Reshaping a nanobody against a winged helix-turn-helix protein

Our target is a winged helix-turn-helix domain-containing protein from Thermoleophilia, or possibly one domain of it: MEAATTGQGERLRAGELEVRPDEFLAVAAGERLELTARELELLTALLRRAGRIVSREELHVSVWGAPYRKSDRSVDVYVGKLRQKLEDALPGRRFIHTHFGFGYRLQAEFRP

Our starting binder is a nanobody of 119 residues: QWQLVESGGGLVQAGGSLRLSCTASGFLIILNDMGWYRQTAGNEREWVAFIYAGGSTVYADSVKGRFTISRDNAKNTVYLQMNSLKPEDTAVYYCAATRWSRGQDDAYWGQGTPVTVSS

Structure prediction before any mutation:
Amino acid sequence: MEAATTGQGERLRAGELEVRPDEFLAVAAGERLELTARELELLTALLRRAGRIVSREELHVSVWGAPYRKSDRSVDVYVGKLRQKLEDALPGRRFIHTHFGFGYRLQAEFRP
Amino acid sequence: QWQLVESGGGLVQAGGSLRLSCTASGFLIILNDMGWYRQTAGNEREWVAFIYAGGSTVYADSVKGRFTISRDNAKNTVYLQMNSLKPEDTAVYYCAATRWSRGQDDAYWGQGTPVTVSS
């Protein structure tokens, strides 16, 4: 007889933002963020690569499970949705930065 | 109108130094992410260094330890101090500003300042 519980989940943090992907939970300054499954997956992919510039191709494969096409705007649309929710929850911070021609980078920065 | 004007490019010997300047008008650099890109003939533009609105900096691996991005908010000017220059650093250097937006970011570019590093 085996009762195995994998109780620890991954905890990903940047500033006041925390994501626990196994719990489908995102928290900003102690308050739950209401994210869709796709938004949570994108935020998770960025947090796992925090500090890296991540291409749209890599993000698309990671989140949508399919090759990226140049006309595909899904990554950009969902970055916009995440930015809105993050700014609403943490108005003094910025998280997802655009590096034109290269992709996105997650890094918690104070908004001046 | 958002405008960026680069200066400080020129001819320099390998191992030498240059400081590039980028003066912005029509907006405040402190509110925006600012960066330097470079382009060699026949190639795509590549990023070099960024300074985020919050003050943090990031560098491409090829320039880490040799280049420093900084800003003077009172002069609305971003700098790129380039030390230990190599012939491979020869390029046209462009200043860029990223206008922060929830749904779309816009990029604004200067005209570029050429840098030639002789061996």
């Amino acid at each position: 007889m085996e009762a195995a519980t994998t109780g620890q989940g991954e905890r990903l943090r940047a500033g006041e933002l925390e994501v626990r992907p196994d719990e489908f939970l995102a928290v900003a300054a102690g308050e739950r963020l209401e994210l869709t499954a796709r938004e949570l997956e994108l935020l998770t992919a960025l947090l796992r690569r925090a500090g890296r510039i991540v291409s749209r191709e890599e993000l698309h494969v990671s989140v949508w499970g399919a090759p990226y096409r140049k006309s595909d705007r899904s990554v950009d649309v969902y970055v916009g949705k995440l930015r809105q929710k993050l700014e609403d929850a943490l108005p003094g911070r910025r998280f997802i930065h655009t590096h034109f021609g290269f992709g996105y980078r997650l890094q918690a920065e104070f908004r001046p | 109108q958002w405008q960026l004007v680069e200066s400080g490019g020129g001819l320099v010997q390998a191992g030498g130094s240059l400081r590039l300047s980028c003066t912005a008008s029509g907006f405040l650099i402190i509110l925006n992410d600012m960066g330097w890109y470079r382009q060699t003939a026949g190639n795509e533009r590549e990023w070099v260094a960024f300074i985020y609105a919050g003050g943090s900096t990031v560098y491409a691996d090829s320039v880490k330890g040799r280049f420093t991005i900084s800003r003077d908010n009172a002069k609305n000017t971003v700098y790129l101090q380039m030390n230990s220059l190599k012939p491979e650093d020869t390029a046209v250097y462009y200043c860029a500003a990223t206008r922060w937006s929830r749904g779309q970011d816009d990029a604004y570019w200067g005209q570029g300042t050429p840098v030639t590093v002789s061996s």

The site spans a target helix bearing Arg83, a stretch of strand and loop from Arg94 to Gln107, and the tail from Glu109 to Pro112. The nanobody meets it with all three CDR loops and part of its framework. Numbering runs sequentially along each chain, with no antibody scheme. All structures and binding effects here are computed, not measured, and may be mistaken. We compare each variant with the best design so far, which we call the reference.

We begin with L31V/A53T/G54A. In CDR1, the Leu31 backbone hydrogen-bonds to target Arg94. In CDR2, Ala53 rests on target Pro112, and Gly54 grazes target Glu109 and Phe110. Predicted affinity falls sharply, and no reliable pose emerges. Larger side chains may crowd CDR2 against the tail, though we cannot blame any single swap.

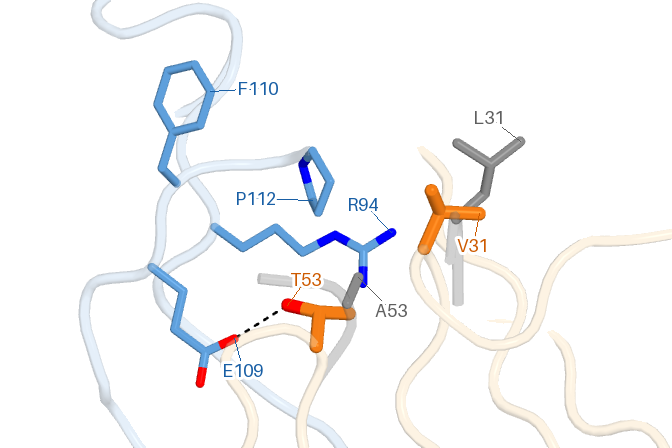
A53T and L31V near target Arg94 and Pro112, with old side chains gray, new ones orange and target residues blue. The close-ups each come from a single predicted structure, whose polar contacts are dashed; some don't hold up in repeat predictions, and the text doesn't count them.

Next comes W100Y in CDR3, where the tryptophan lies against target Arg83, Arg94, Ile96 and His97. This swap is expected to help, and it becomes the reference. Tyrosine keeps those neighbours except Ile96 and adds a hydrogen bond to the backbone of target Thr98. That bond may explain the gain, which comes even though binder Arg102 loses its salt bridges to target Glu87 and Asp88.

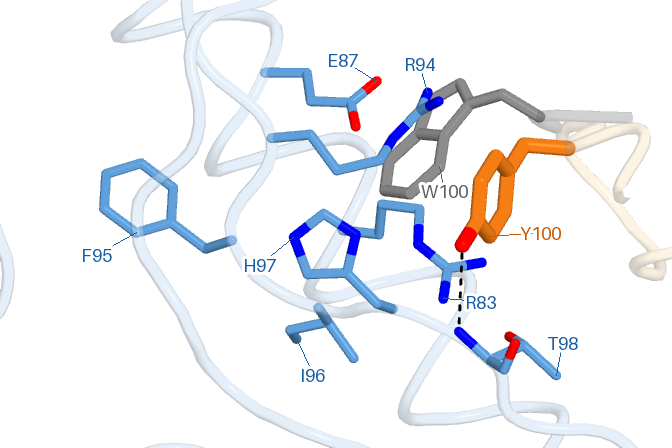
W100Y among target Arg83, Arg94, His97 and Thr98.

Now consider Y52N/S56Y in CDR2. Tyr52 lies across target His97, His99, Arg105 and Glu109, while Ser56 hydrogen-bonds to that glutamate. By the model, this variant is far less likely to bind. It has no dependable pose, plausibly because asparagine cannot cover the surface the ring did, though bulk at 56 could also contribute.

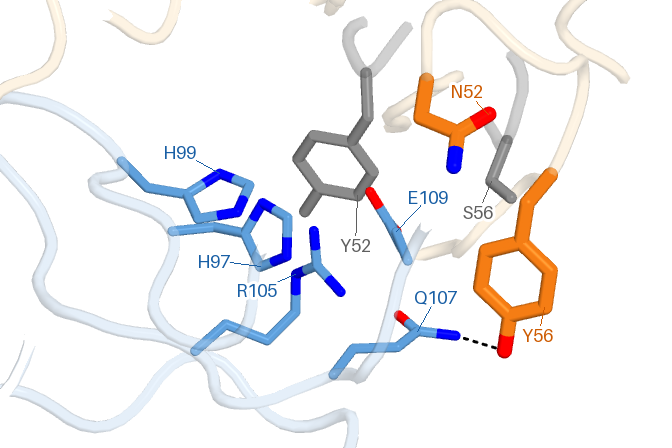
Y52N/S56Y beside target His97, His99, Arg105 and Glu109.

S56D changes only the serine that bonds to target Glu109. Predicted affinity falls. The aspartate puts a negative charge beside that glutamate, and repulsion probably outweighs the new contacts made by binder Tyr52 and Gly54.

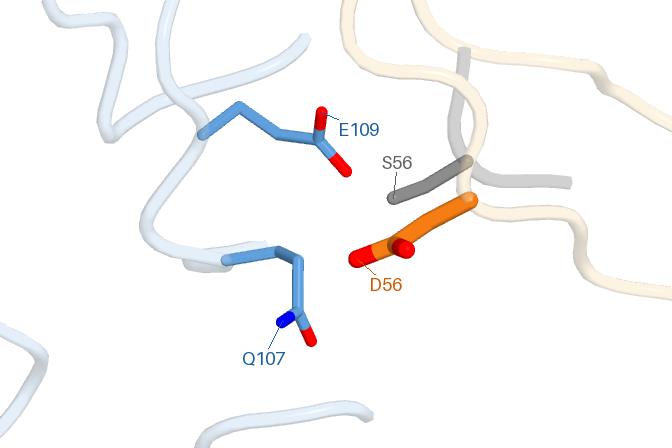
S56D beside target Gln107 and Glu109.

Over in CDR1, N32E replaces an asparagine that has no lasting contact with the target. Predicted affinity holds about level, so the reference stays. Both Glu32 and binder Asp33 now form salt bridges with target Arg94, but binder Leu31 and Tyr100 lose some packing, which may cancel the benefit.

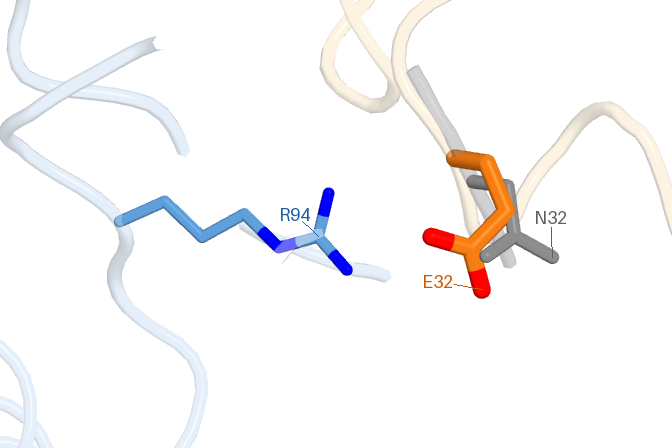
N32E with target Arg94.

D33S/F50N/Y52N alters the residues facing the target's histidines: Asp33 hydrogen-bonds to His97, Phe50 leans on His99, and Tyr52 touches both. The combination is expected to hurt badly. The model cannot place the binder with confidence, perhaps because removing two rings strips away too much packing.

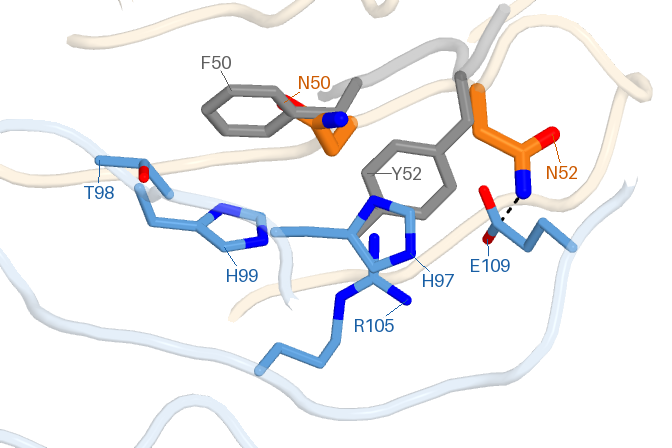
Y52N and F50N near target His97, His99 and Arg105.

We turn to CDR3 with D105L/A107G. Asp105 forms a salt bridge with target Arg83 and a hydrogen bond with target Thr98, and both it and Ala107 touch target Phe100. Predicted affinity drops steeply, leaving no trustworthy pose. Leucine may fit poorly in this partly polar spot, or glycine may give up useful packing.

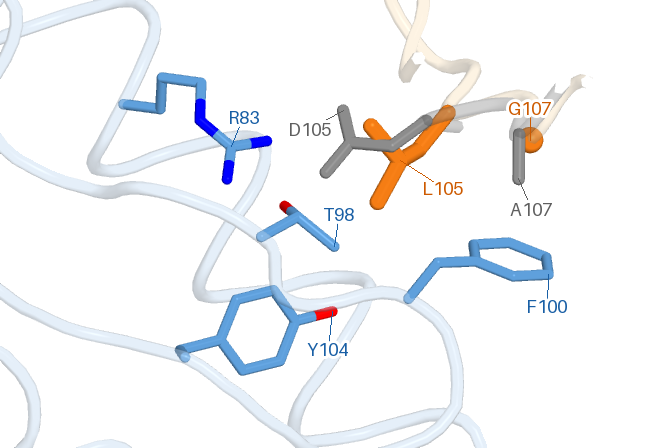
D105L/A107G near target Arg83, Thr98 and Phe100.

G54W/S56F puts two aromatic residues into CDR2. In the reference, Gly54 bonds backbone to backbone with target Phe110, and Ser56 bonds to target Glu109. The model makes this variant much less likely to bind and settles on no clear arrangement. A loop lying so close to the tail may lack room for the rings.

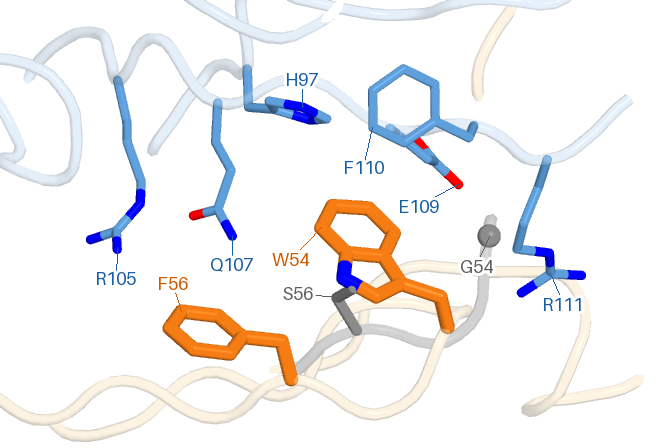
G54W/S56F beside target Glu109, Phe110 and Arg111.

What about D105G, which removes the side chain touching target Arg83, Thr98 and Phe100? It is expected to make little difference, and we keep the reference. Glycine only brushes those residues, but the backbone of binder Gly103 gains hydrogen bonds to target Arg83 and Gln84, possibly compensating. So losing the salt bridge is unlikely, by itself, to explain D105L/A107G.

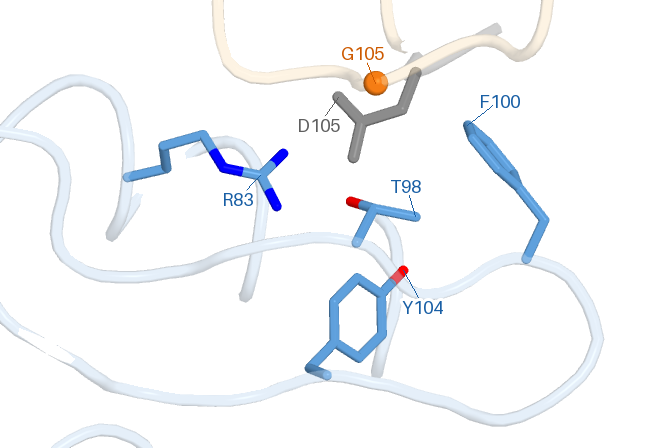
D105G near target Arg83, Thr98 and Phe100.

Y100N replaces the tyrosine that sits against target Arg83, Arg94 and His97 and bonds to target Thr98. This swap is expected to hurt. Asparagine touches and hydrogen-bonds to Arg94 alone, suggesting that it takes a larger side chain to span this patch.

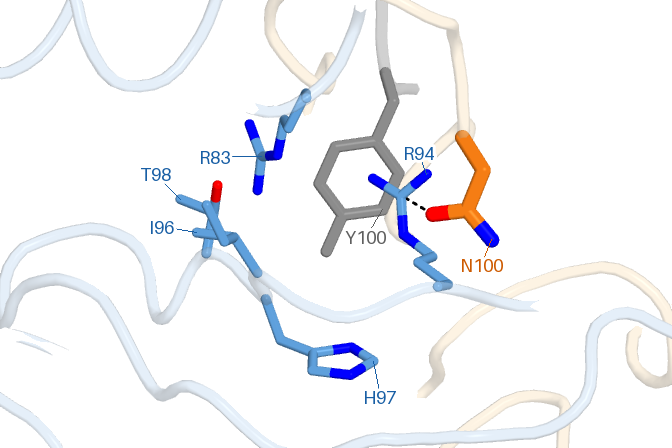
Y100N among target Arg83, Arg94, His97 and Thr98.

S56K/Y100I/R102G changes that same tyrosine, the serine bonded to target Glu109, and an arginine that skims target Gly80 and Gln84. Predicted affinity falls a long way, and the pose is uncertain. Isoleucine cannot supply tyrosine's hydrogen bond, which may matter, but the three effects cannot be separated.

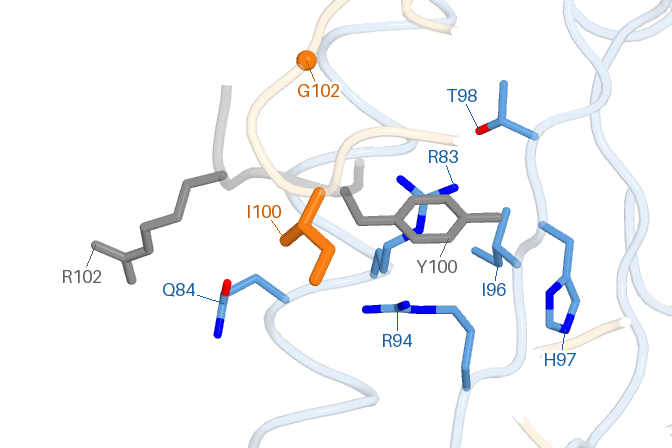
Y100I and R102G, laid onto the reference pose, near target Arg83, Gln84 and Thr98.

With V58E, we change a CDR2 valine that rests against target Arg105. The variant is less likely to bind, by the model. Yet glutamate keeps that contact and adds both a salt bridge to it and a hydrogen bond to target Gln107. The cost may lie in losses elsewhere, including the hydrogen bond from binder Tyr52 to target His99.

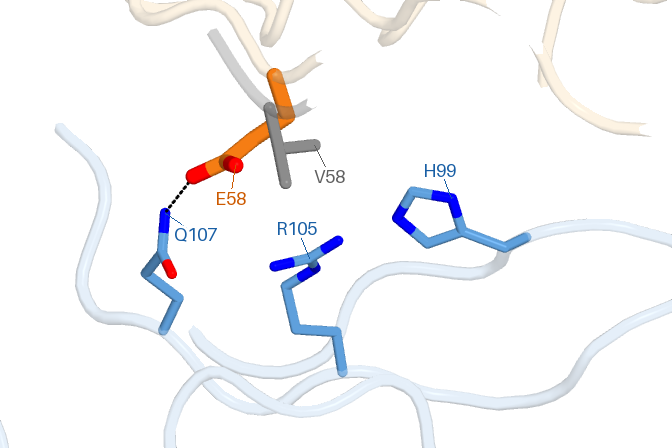
V58E beside target His99, Arg105 and Gln107.

L31R/N32E takes us back to CDR1, where Leu31 touches target Pro112 and Asn32 has no steady partner. Predicted affinity rises, and both swaps join W100Y in the reference. Arg31 hydrogen-bonds to the backbone of target Pro112 and, through its own backbone, to target Arg111. Glu32 forms salt bridges with target Arg94 and Arg111, perhaps easing the repulsion between binder Arg31 and target Arg111. Since N32E alone changes little, the gain appears to need Arg31, possibly in partnership with Glu32.

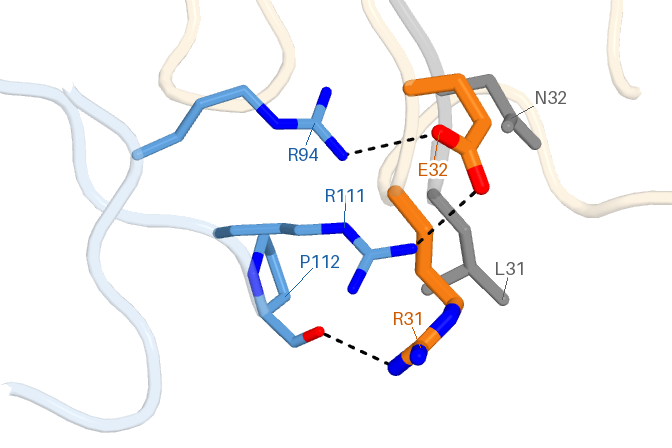
L31R/N32E with target Arg94, Arg111 and Pro112.

Now take F50S/S101R/D106Y. Phe50 in CDR2 presses on target His99, while Ser101 and Asp106 in CDR3 only graze target Gly80 and Phe100, respectively. Together the swaps are expected to help, and all three enter the reference. Ser50 hydrogen-bonds to target His99, while Arg101 and Tyr106 make little contact. In the framework, Trp47 now also engages His99, and Glu46 reaches target Phe102. The smaller serine may let the framework settle closer, though no variant isolates it.

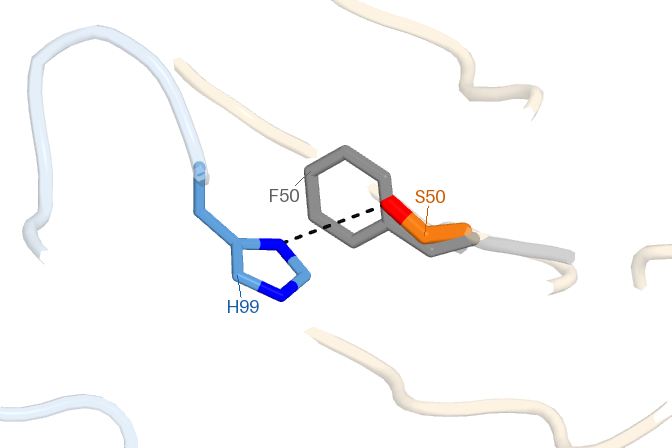
F50S beside target His99.

In I30F/R31W, we replace the isoleucine touching target Pro112 and the arginine bonded to target Arg111 and Pro112. Predicted affinity falls. Trp31 spreads over target residues 92 to 94 and 110 to 112, but Phe30 hardly makes contact, and binder Glu32 loses its bridge to target Arg94. The broader packing apparently does not repay the lost interactions.

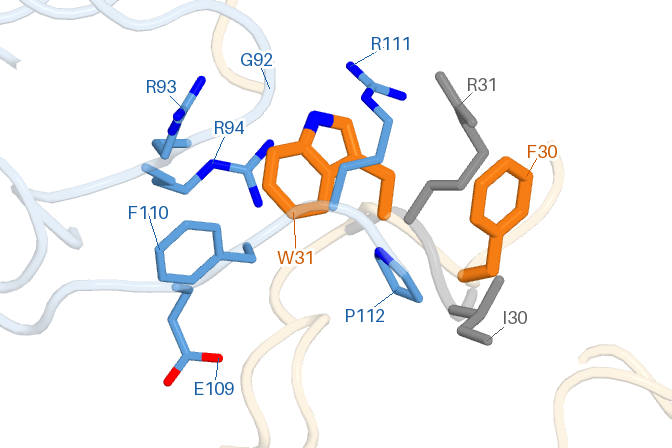
I30F/R31W near target Arg94, Phe110, Arg111 and Pro112.

Y52R changes only the CDR2 tyrosine, which now covers target His97, His99, Arg105, Gln107 and Glu109 and hydrogen-bonds to His99 and Arg105. By the model, binding becomes far less likely, and no convincing pose remains. The probable cause is losing the ring while bringing a positive charge near target Arg105.

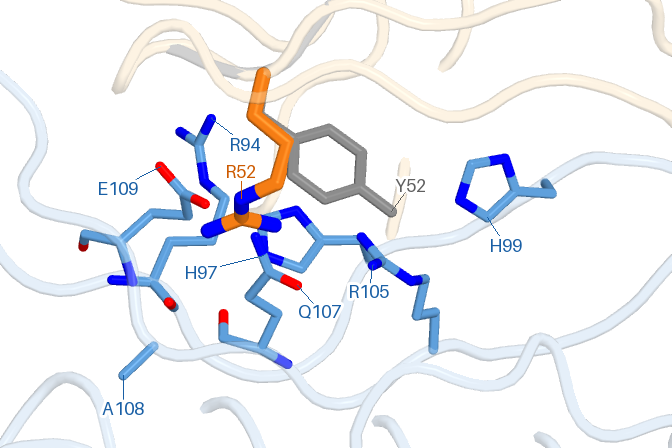
Y52R, laid onto the reference pose, among target His97, His99, Arg105 and Glu109.

E32Y/Y52T/Y100S involves all three loops. Glu32 pairs with target Arg94 and Arg111, Tyr52 covers the patch around target His99, and Tyr100 meets target Arg83, Arg94 and Thr98. These swaps are expected to hurt severely. We have no reliable pose to inspect, but removing several anchors together is a plausible cause.

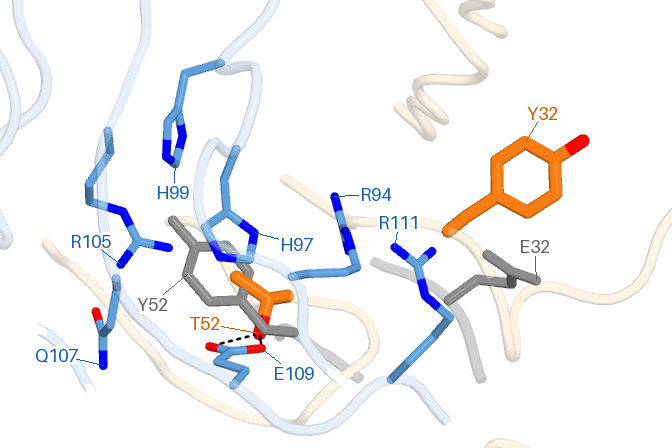
Y52T and E32Y near target Arg94, His99, Arg105 and Arg111.

The best design overall therefore carries L31R/N32E/F50S/W100Y/S101R/D106Y. Its predicted affinity is far above that of the start, and its interface is modelled with confidence.

Here is its sequence: QWQLVESGGGLVQAGGSLRLSCTASGFLIIREDMGWYRQTAGNEREWVASIYAGGSTVYADSVKGRFTISRDNAKNTVYLQMNSLKPEDTAVYYCAATRYRRGQDYAYWGQGTPVTVSS

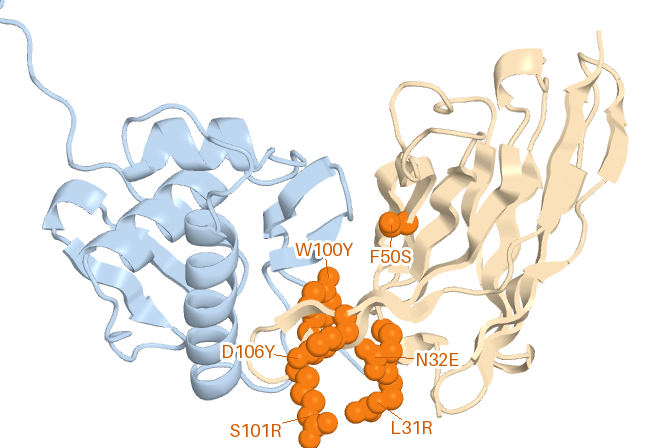
The final complex, with the target pale blue, the binder pale orange and the changed side chains as orange spheres.

So what does this target want from a binder? The predictions favor two tyrosines, one at 52 covering the patch around target His99 and Arg105, and one at 100 lying against target Arg83 and Arg94 while bonding to the target backbone. In CDR1, they favor Arg31 along the target's tail, with acidic residues at 32 and 33 facing its arginines. They also favor a small polar serine at 56, a compact valine at 58 and, at least alongside Arg101 and Tyr106, a serine at 50. Framework Tyr37 and Trp47 meet target Phe100 and Phe102, though no swap tests them, and binder position 105 accepts either aspartate or glycine.

The predictions argue against replacing Tyr52, losing the ring at 100, or putting acids at 56 or 58. Bulky aromatics at 30, 31, 54 and 56 also look unfavorable, although that evidence comes only from combined swaps. And a new salt bridge or a broader contact is not enough to raise predicted affinity here, so weigh each against what the neighbouring residues lose.